Researcher: The target is a SAM-dependent methyltransferase from a Bacteroidota bacterium.

Target sequence: MNYWETIYKEGAVWKFEPADSAISTAFSFRDKGISKVLIPGIGYGRNAKPFVDNNIVVEGVEISESAVALAKENNINCKIYTGSVLDIPFNNMVYDGVFCYSVLHLFKKKERNQILSSCYQQLKPGGSMVFVVVSTKAELFAQGKKLSNNRYKLNNGLNVFFYDSPSIEKEFEIFRLIKYYEISEPIKHIKNEPDLKCFVVECQKP

Starting minibinder: MSDESLEEVVAKFYELLIAVGVDPDNPNFLSPEGLKDYDVEVRFLFERFRVRFEKHGVSAEDVYKKFRKKMKQ

Computed backbone of the complex, before any changes:
Amino acid sequence: MNYWETIYKEGAVWKFEPADSAISTAFSFRDKGISKVLIPGIGYGRNAKPFVDNNIVVEGVEISESAVALAKENNINCKIYTGSVLDIPFNNMVYDGVFCYSVLHLFKKKERNQILSSCYQQLKPGGSMVFVVVSTKAELFAQGKKLSNNRYKLNNGLNVFFYDSPSIEKEFEIFRLIKYYEISEPIKHIKNEPDLKCFVVECQKP
Amino acid sequence: MSDESLEEVVAKFYELLIAVGVDPDNPNFLSPEGLKDYDVEVRFLFERFRVRFEKHGVSAEDVYKKFRKKMKQ
């Protein structure tokens, strides 16, 4: 058995536990009677588990074929459509909720609005959408090369837009922003690793 | 985080490398290309470590090279 097979047998990549914000949102959605959720940018599916465990049907959109393949190999119990969050290949208005974790902050302003619009259109009337985004209070804020206000190119190649209260209010107001609040998202896999500073942003379609 | 010894940072970095299942035969894993398909949280974590290593005067690439050598023994 080679080194790679040993690492995967121990479940390294796909055993990242769901984010605390995903767990909290799954409980909140269950309590609201939400039964079908879209997760744009689902990756290899770690954040789907708390929703599935609460008897919520999950469907995902993910552009990376390798991430989708990993999700399937690890028996993530949800349907994943290969595609871009910028151009979701369906719009049937069939979801009670949207949960979008760590996606928006990777895009330019125009694209962020496009993703928000697309997610909003997927919701049934009365549906809720929740976004988790990185804060300007995060340790990595202002690291690397400044691209524009609150937007930086990190040394690892990511272009990241860091949110603050004004940018949340401005970007989400047209999607019936209900509330937003700061969280410290725990890093569970590394002992004593500092939390990631994020916002949780909730919108509701009338 | 600013009070951590280099030894503590290296130990945590090794934990992350194992947790993500890095292929030690890939010398370019820490590059943007090597990390492109990983979860954004994972990519943030590697960037955090790069910043911490720089504070200790060490490159993350050199630490990764030592990890790779250890894994091949």
């Amino acid at each position: 058995m080679n080194y790679w097979e040993t690492i995967y047998k121990e479940g390294a990549v796909w055993k990242f536990e769901p984010a605390d914000s995903a767990i909290s949102t799954a409980f909140s959605f269950r309590d609201k009677g939400i039964s079908k959720v879209l997760i744009p940018g689902i990756g290899y599916g770690r954040n789907a588990k708390p929703f599935v465990d609460n008897n919520i049907v999950v469907e995902g959109v993910e552009i990376s074929e390798s991430a989708v393949a990993l999700a399937k190999e690890n028996n993530i119990n949800c349907k994943i459509y290969t595609g871009s969050v910028l151009d979701i290949p369906f719009n049937n208005m069939v979801y009670d909720g949207v949960f979008c974790y760590s996606v928006l902050h990777l895009f330019k302003k125009k694209e962020r609005n496009q993703i928000l619009s697309s997610c909003y259109q997927q919701l049934k009337p009365g549906g809720s959408m929740v976004f988790v985004v990185v804060s300007t209070k995060a340790e990595l804020f202002a690291q690397g090369k400044k691209l524009s206000n609150n937007r930086y190119k990190l040394n690892n190649g990511l272009n990241v837009f860091f949110y603050d209260s004004p940018s949340i209010e401005k970007e989400f107001e047209i999607f019936r922003l209900i509330k937003y609040y700061e969280i410290s998202e725990p890093i569970k896999h590394i002992k004593n690793e500092p939390d990631l500073k994020c916002f949780v942003v909730e919108c509701q379609k009338p | 985080m600013s009070d951590e010894s280099l030894e503590e940072v290296v130990a945590k970095f090794y934990e992350l490398l194992i947790a993500v299942g890095v292929d030690p035969d890939n010398p370019n894993f820490l590059s943007p290309e090597g990390l492109k398909d990983y979860d954004v949280e994972v990519r943030f974590l590697f960037e955090r470590f790069r910043v911490r290593f720089e504070k200790h005067g060490v490159s993350a690439e050199d630490v990764y090279k030592k990890f790779r050598k250890k894994m091949k023994q």

Modeller: Every structure and outcome here is computed by structure prediction, and no binding has been measured.

Researcher: The binder's Glu15 grazes the target's His189, Ile190 and Lys191, while its Ala60 has no stable contact. If we make Glu15Gln + Ala60Phe, do we lose predicted affinity?

Modeller: No, we are predicted to gain it, and this design becomes the reference. Gln15 rests on the target's Ile190 and hydrogen-bonds to the Lys191 backbone, while Phe60 stays off the interface. The new bond may help, but neither replacement is tested alone.

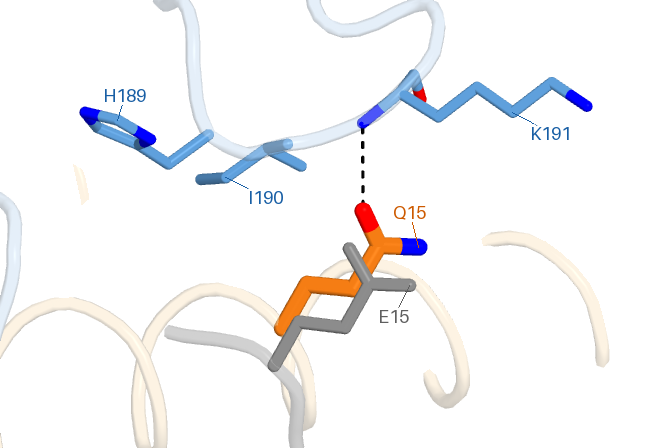
Glu15Gln near the target's His189, Ile190 and Lys191, with the old side chain gray, the new one orange and target residues blue. Each close-up shows one of several predicted models, with close polar atoms joined by dashes; some don't hold up in repeat predictions, and the text doesn't count them.

Researcher: In the binder's third helix, Arg43 lies against the target's Leu158, and Arg50 brushes its Asn155 and Asn156. How would you categorise Arg43Gln + Arg50Gly?

Modeller: Affinity-enhancing in the prediction, so both are carried into a new reference. Gln43 keeps the Leu158 contact and hydrogen-bonds to the target's His105, which may suit a shorter, neutral polar side chain. Gly50 makes no lasting contact, and Gln15 loses its recent gains.

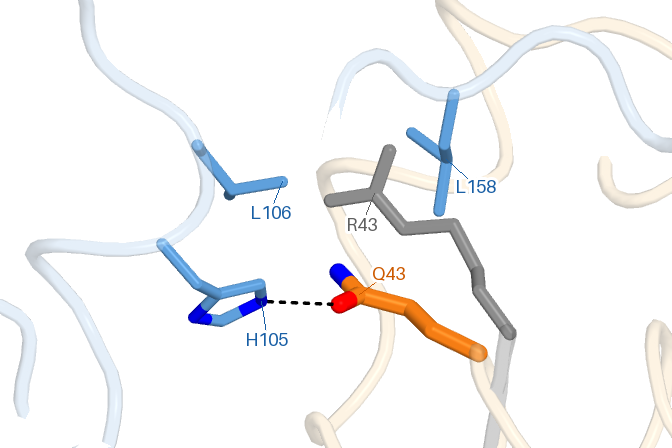
Arg43Gln with the target's His105, Leu106 and Leu158.

Researcher: The binder's Gly50 is clear of the target, and Val51 just reaches the target's Gln143 and Asn155. Does Gly50Ser + Val51Gln weaken or strengthen binding?

Modeller: Neither; predicted binding is about steady, and the reference stays. Gln51 hydrogen-bonds to the target's Gln143, while Ser50 finds no partner. An extra hydrogen bond need not bring a net gain.

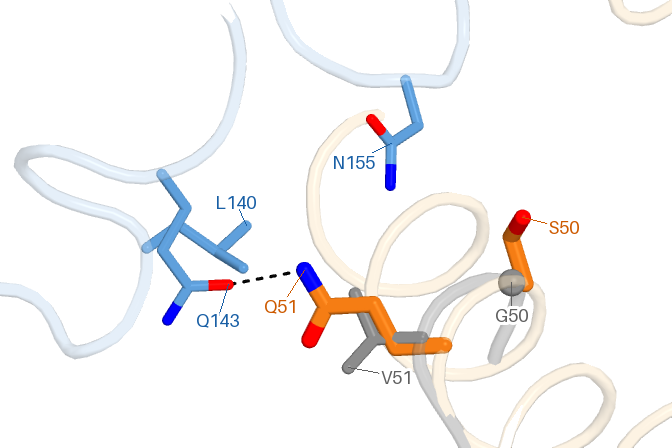
Gly50Ser + Val51Gln with the target's Leu140, Gln143 and Asn155.

Researcher: The binder's Glu41 forms a salt bridge with the target's Arg46 and hydrogen bonds with its Lys188 and His189. Binder Glu47 hydrogen-bonds to the target's Asn155 and Asn156. Tell me whether Glu41Trp + Glu47Gln affects binding.

Modeller: It seems to: predicted binding weakens sharply, with no reliable placement of the binder. Tryptophan probably fits poorly where a carboxylate met arginine, though losing the charge at 47 could also matter.

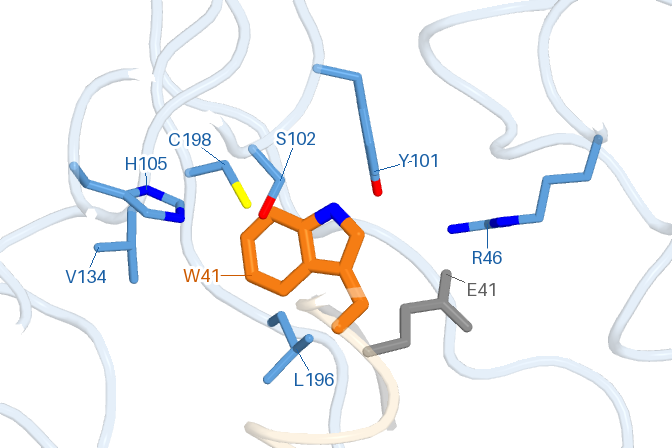
Glu41Trp with target residues including Arg46, Tyr101 and His105.

Researcher: Binder Gln43 bonds to the target's His105, and binder Phe44 sits among the target's Val134, Leu140, Val160, Phe162 and Leu196. Where does Gln43Thr + Phe44Met stand relative to the reference?

Modeller: Behind it, by prediction. Met44 reaches the same hydrophobic residues, but Thr43 loses the hydrogen bond. Threonine may be too short, and flexible methionine may fill the pocket less well than a ring.

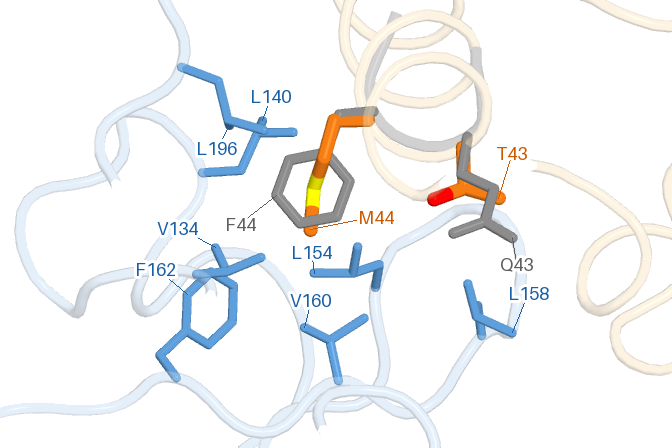
Gln43Thr + Phe44Met with target residues including Val134, Leu140, Leu158 and Phe162.

Researcher: The binder's Val40 nestles against the target's Tyr101, Ser102, His105 and Leu196, and its Val42 against His189. Does Val40Ala + Val42Ser weaken or strengthen the association?

Modeller: It is predicted to weaken it greatly. The binder shifts, Ala40 touches only the target's Leu106, Ser42 loses contact, and binder Asp39 loses its salt bridge to the target's Arg46. The valines' bulk probably helps seat the helix.

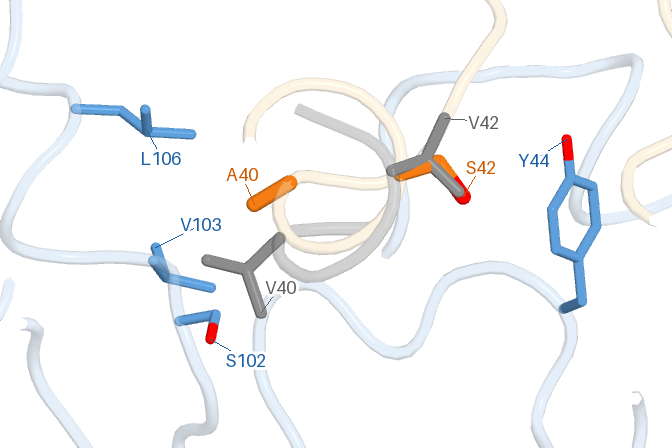
Val40Ala + Val42Ser near the target's Tyr44, Ser102, Val103 and Leu106, with the old binder overlaid on the new pose.

Researcher: Binder Ala19 skims the target's Lys15 and His189, and binder Glu41 pairs with its Arg46. If we make Ala19Gly + Glu41Ala, do we lose affinity?

Modeller: Yes, predicted affinity falls steeply, and no dependable complex emerges. Even a small replacement at 41 fares badly, which points to the lost carboxylate, although glycine could also loosen the first helix.

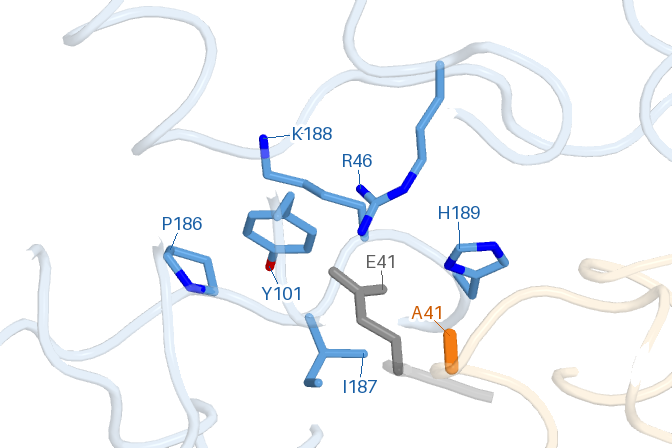
Glu41Ala, overlaid on the earlier pose, with target residues including Arg46, Tyr101 and His189.

Researcher: The binder's Leu16 leans on the target's Ile190, and its Gln43 contacts His105 and Leu158. Categorise Leu16Met + Gln43Met.

Modeller: Affinity-reducing, as modelled. Met16 hardly reaches Ile190. Met43 still touches both target residues but without the hydrogen bond, so looser packing and lost polarity are both plausible causes.

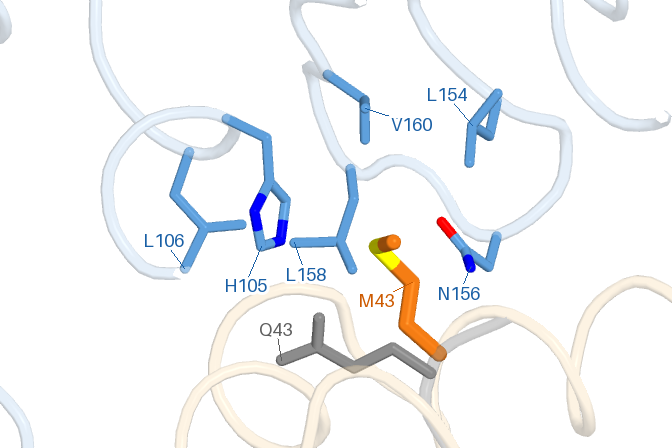
Gln43Met with target residues including His105, Leu106 and Leu158.

Researcher: Binder Ile18 touches the target's Ile7, and Gln43 has its bond to the target's His105. Does Ile18Leu + Gln43Phe weaken or strengthen binding?

Modeller: It weakens predicted binding. Yet Leu18 adds contacts with the target's Trp4 and Tyr8, and Phe43 with its Leu106 and Val160. Like threonine and methionine, phenylalanine forgoes the His105 bond, and wider packing apparently doesn't compensate.

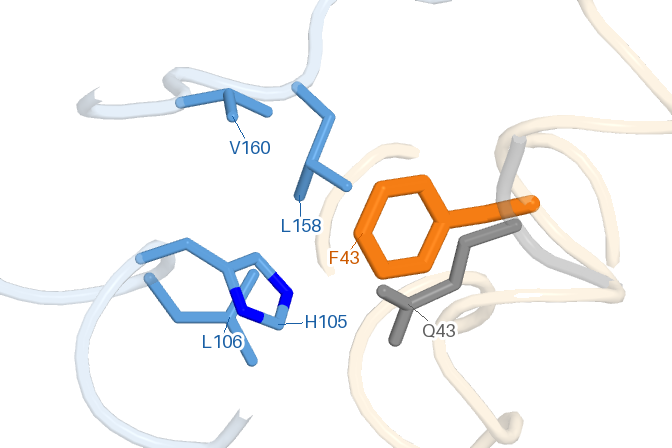
Gln43Phe with the target's His105, Leu106, Leu158 and Val160.

Researcher: Binder Ala19 is barely in contact, while Glu41 bridges the target's Arg46 and the backbone of its Lys188 and His189. Tell me whether Ala19Lys + Glu41Asp affects binding.

Modeller: It seems to: modelled binding weakens. Lys19 meets the target's His189. Asp41 keeps the salt bridge and bonds to the target's Tyr101, but loses the backbone bonds. The loss is milder than with tryptophan or alanine, suggesting that charge matters and glutamate's reach may help too.

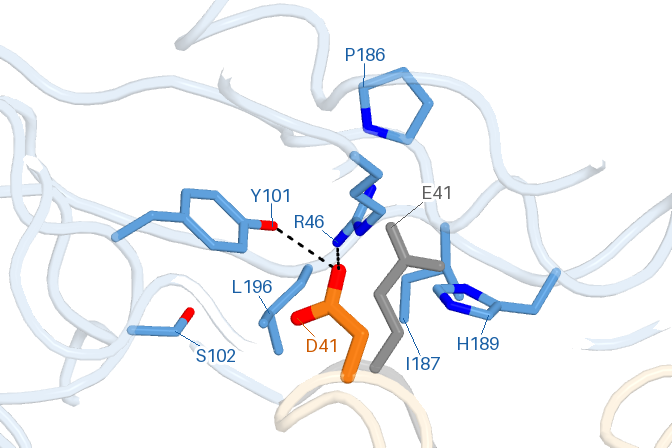
Glu41Asp with target residues including Arg46, Tyr101 and His189.

Researcher: Binder Val40 sits against the target's Ser102 and His105, among others, and binder Phe46 grazes its Asn156. Where does Val40Gly + Phe46Ile stand?

Modeller: Far behind the reference in the prediction, with no convincing bound arrangement. Glycine removes the packing at 40 and tends to destabilise helices, though replacing Phe46 might also disturb the binder's fold.

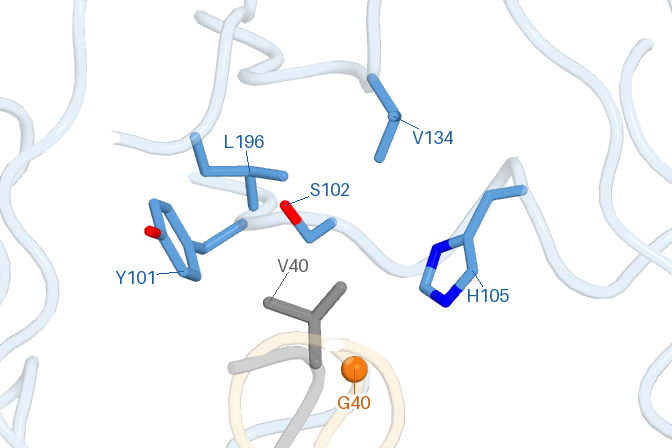
Val40Gly, overlaid on the earlier pose, with target residues including Tyr101, Ser102 and His105.

Researcher: Binder Val51 lightly touches the target's Gln143 and Asn155, and binder Lys55 has no regular partner. Does Val51Gln + Lys55Arg weaken or strengthen the association?

Modeller: It is predicted to strengthen it, making this the reference. Gln51 again bonds to the target's Gln143, and binder Asp39 gains hydrogen bonds to the target's Tyr44 and His189. Arg55 makes no stable contact. Since Val51Gln was neutral alongside Gly50Ser, the contacts don't fully explain the gain.

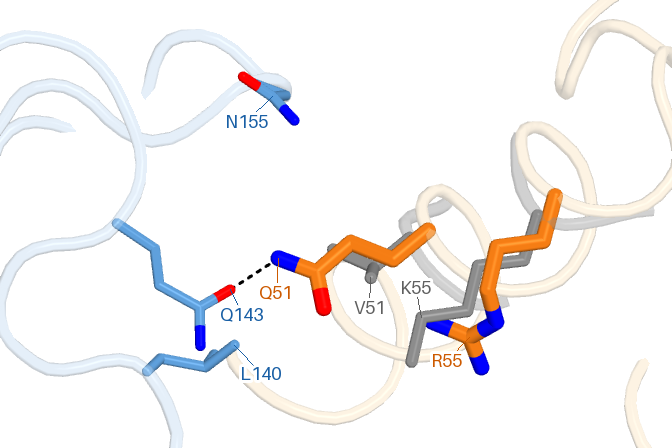
Val51Gln + Lys55Arg with the target's Leu140, Gln143 and Asn155.

Researcher: Binder Val40 contacts the target's Ser102, His105 and Leu196, and Phe44 occupies the hydrophobic pocket. If we make Val40Gly + Phe44Leu, do we lose affinity?

Modeller: Yes, predicted affinity drops heavily, and the binder's position becomes uncertain. Both side chains shrink, but Val40Gly already featured in a large loss, so this says little about leucine itself.

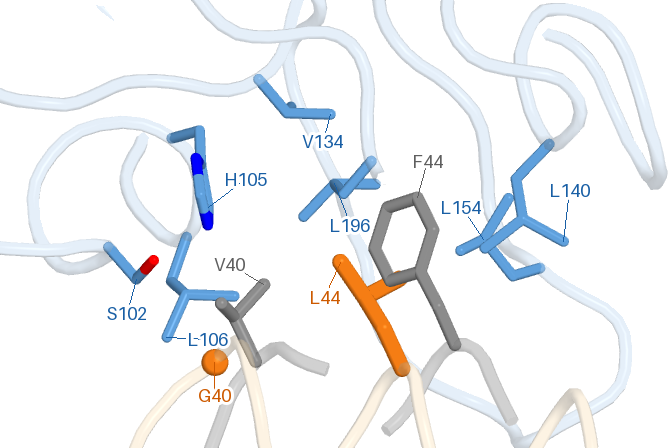
Val40Gly + Phe44Leu with target residues including Ser102, His105, Val134 and Leu140.

Researcher: The binder's Phe44 lies in that pocket, and its Gln51 bonds to the target's Gln143. Categorise Phe44Tyr + Gln51Ser.

Modeller: Strongly affinity-reducing in the model, which finds no trustworthy pose. Valine was tolerated at 51, so I suspect the tyrosine, whose hydroxyl would be costly to bury among nonpolar side chains.

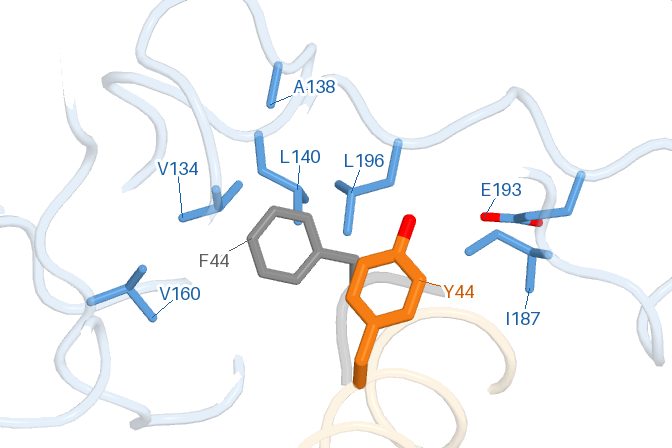
Phe44Tyr with target residues including Val134, Leu140, Val160 and Leu196.

Researcher: Binder Leu17 has no lasting target contact, and binder Phe49 rests on the target's Ile190. Does Leu17Phe + Phe49Asn weaken or strengthen binding?

Modeller: Predicted binding weakens greatly, leaving no well-defined complex. Small, polar asparagine is probably a poor partner for Ile190, and a bulkier residue at 17 might upset the binder's own packing.

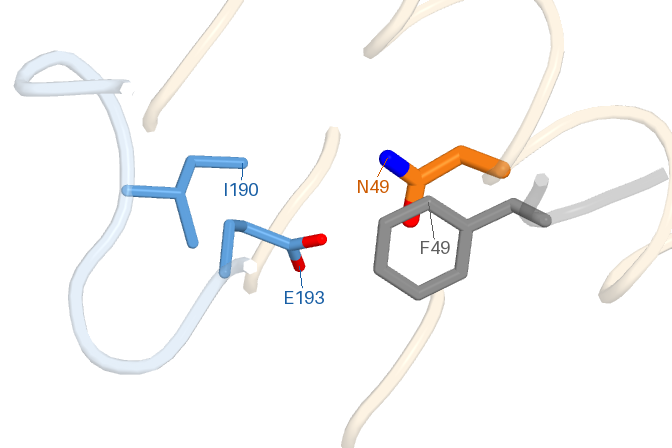
Phe49Asn with the target's Ile190 and Glu193.

Researcher: Binder Pro32 touches the target's Gly157, and binder Arg52 forms a salt bridge with its Glu193. Tell me whether Pro32Ile + Arg52Phe affects binding.

Modeller: It doesn't appear to in the prediction, and the reference stays. Ile32 keeps the Gly157 contact, while Phe52 loses touch with the target. That salt bridge seems dispensable, perhaps because binder Lys12 and Arg48 also pair with Glu193.

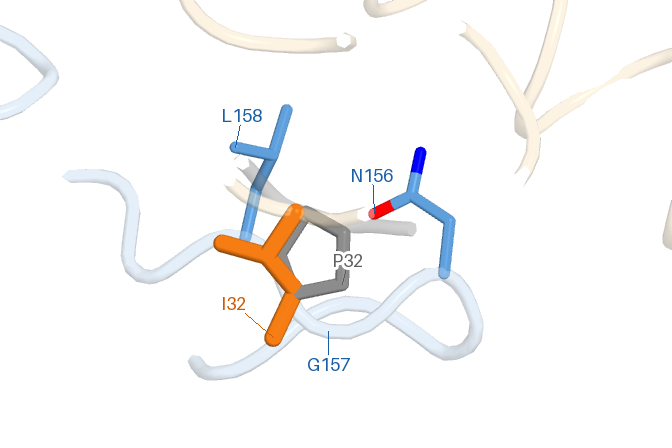
Pro32Ile with the target's Asn156, Gly157 and Leu158.

Researcher: The binder's Val22, in a loop, makes no stable contact, and its Phe44 fills the pocket. Where does Val22Leu + Phe44Thr stand?

Modeller: Far behind the reference, as predicted, with no credible docking. Threonine is small and partly polar, so it probably leaves much of the pocket empty.

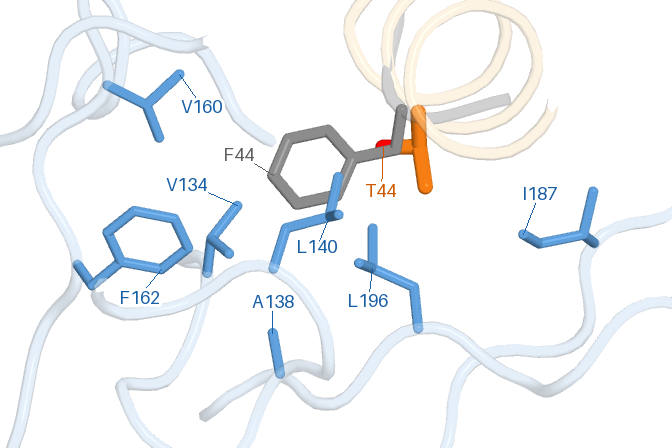
Phe44Thr, overlaid on the earlier pose, with target residues including Val134, Leu140, Val160 and Phe162.

Researcher: Which design is best overall?

Modeller: The one carrying Glu15Gln + Arg43Gln + Arg50Gly + Val51Gln + Lys55Arg + Ala60Phe. It is predicted to bind far better than the start, with a confidently modelled interface.

Final sequence: MSDESLEEVVAKFYQLLIAVGVDPDNPNFLSPEGLKDYDVEVQFLFERFGQRFERHGVSFEDVYKKFRKKMKQ

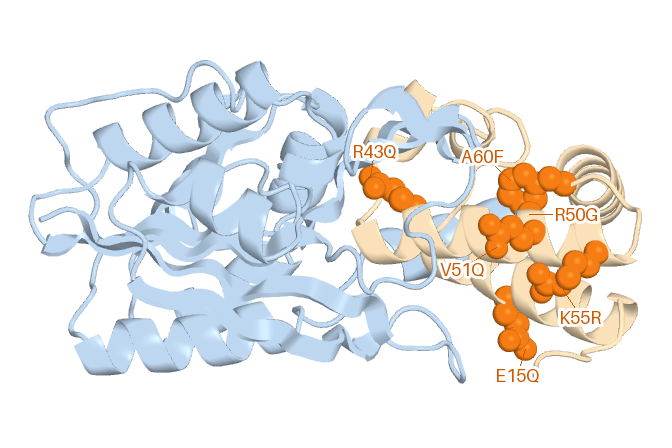
The final complex, with the target pale blue, the binder pale orange and side chains that differ from the start as orange spheres.

Researcher: What does this target want from a binder?

Modeller: The predictions favor an interface carried by the binder's third helix, although replacements always came in pairs, so each position's role is inferred. They favor phenylalanine at 44 for the pocket around the target's Val134, Leu140 and Phe162, valine's bulk at 40, glutamate at 41 facing the target's Arg46, and glutamine at 43 to bond with its His105.

With less evidence, they favor keeping binder Leu16 and Phe49 against the target's Ile190, Val42 against its His189, and Glu47 beside its Asn155 and Asn156. Positions 32, 50, 51 and 52 look more tolerant. The predictions argue against shrinking 40, removing the charge at 41, trading the hydrogen bond at 43 for hydrophobic contact, or putting a smaller or more polar side chain at 44.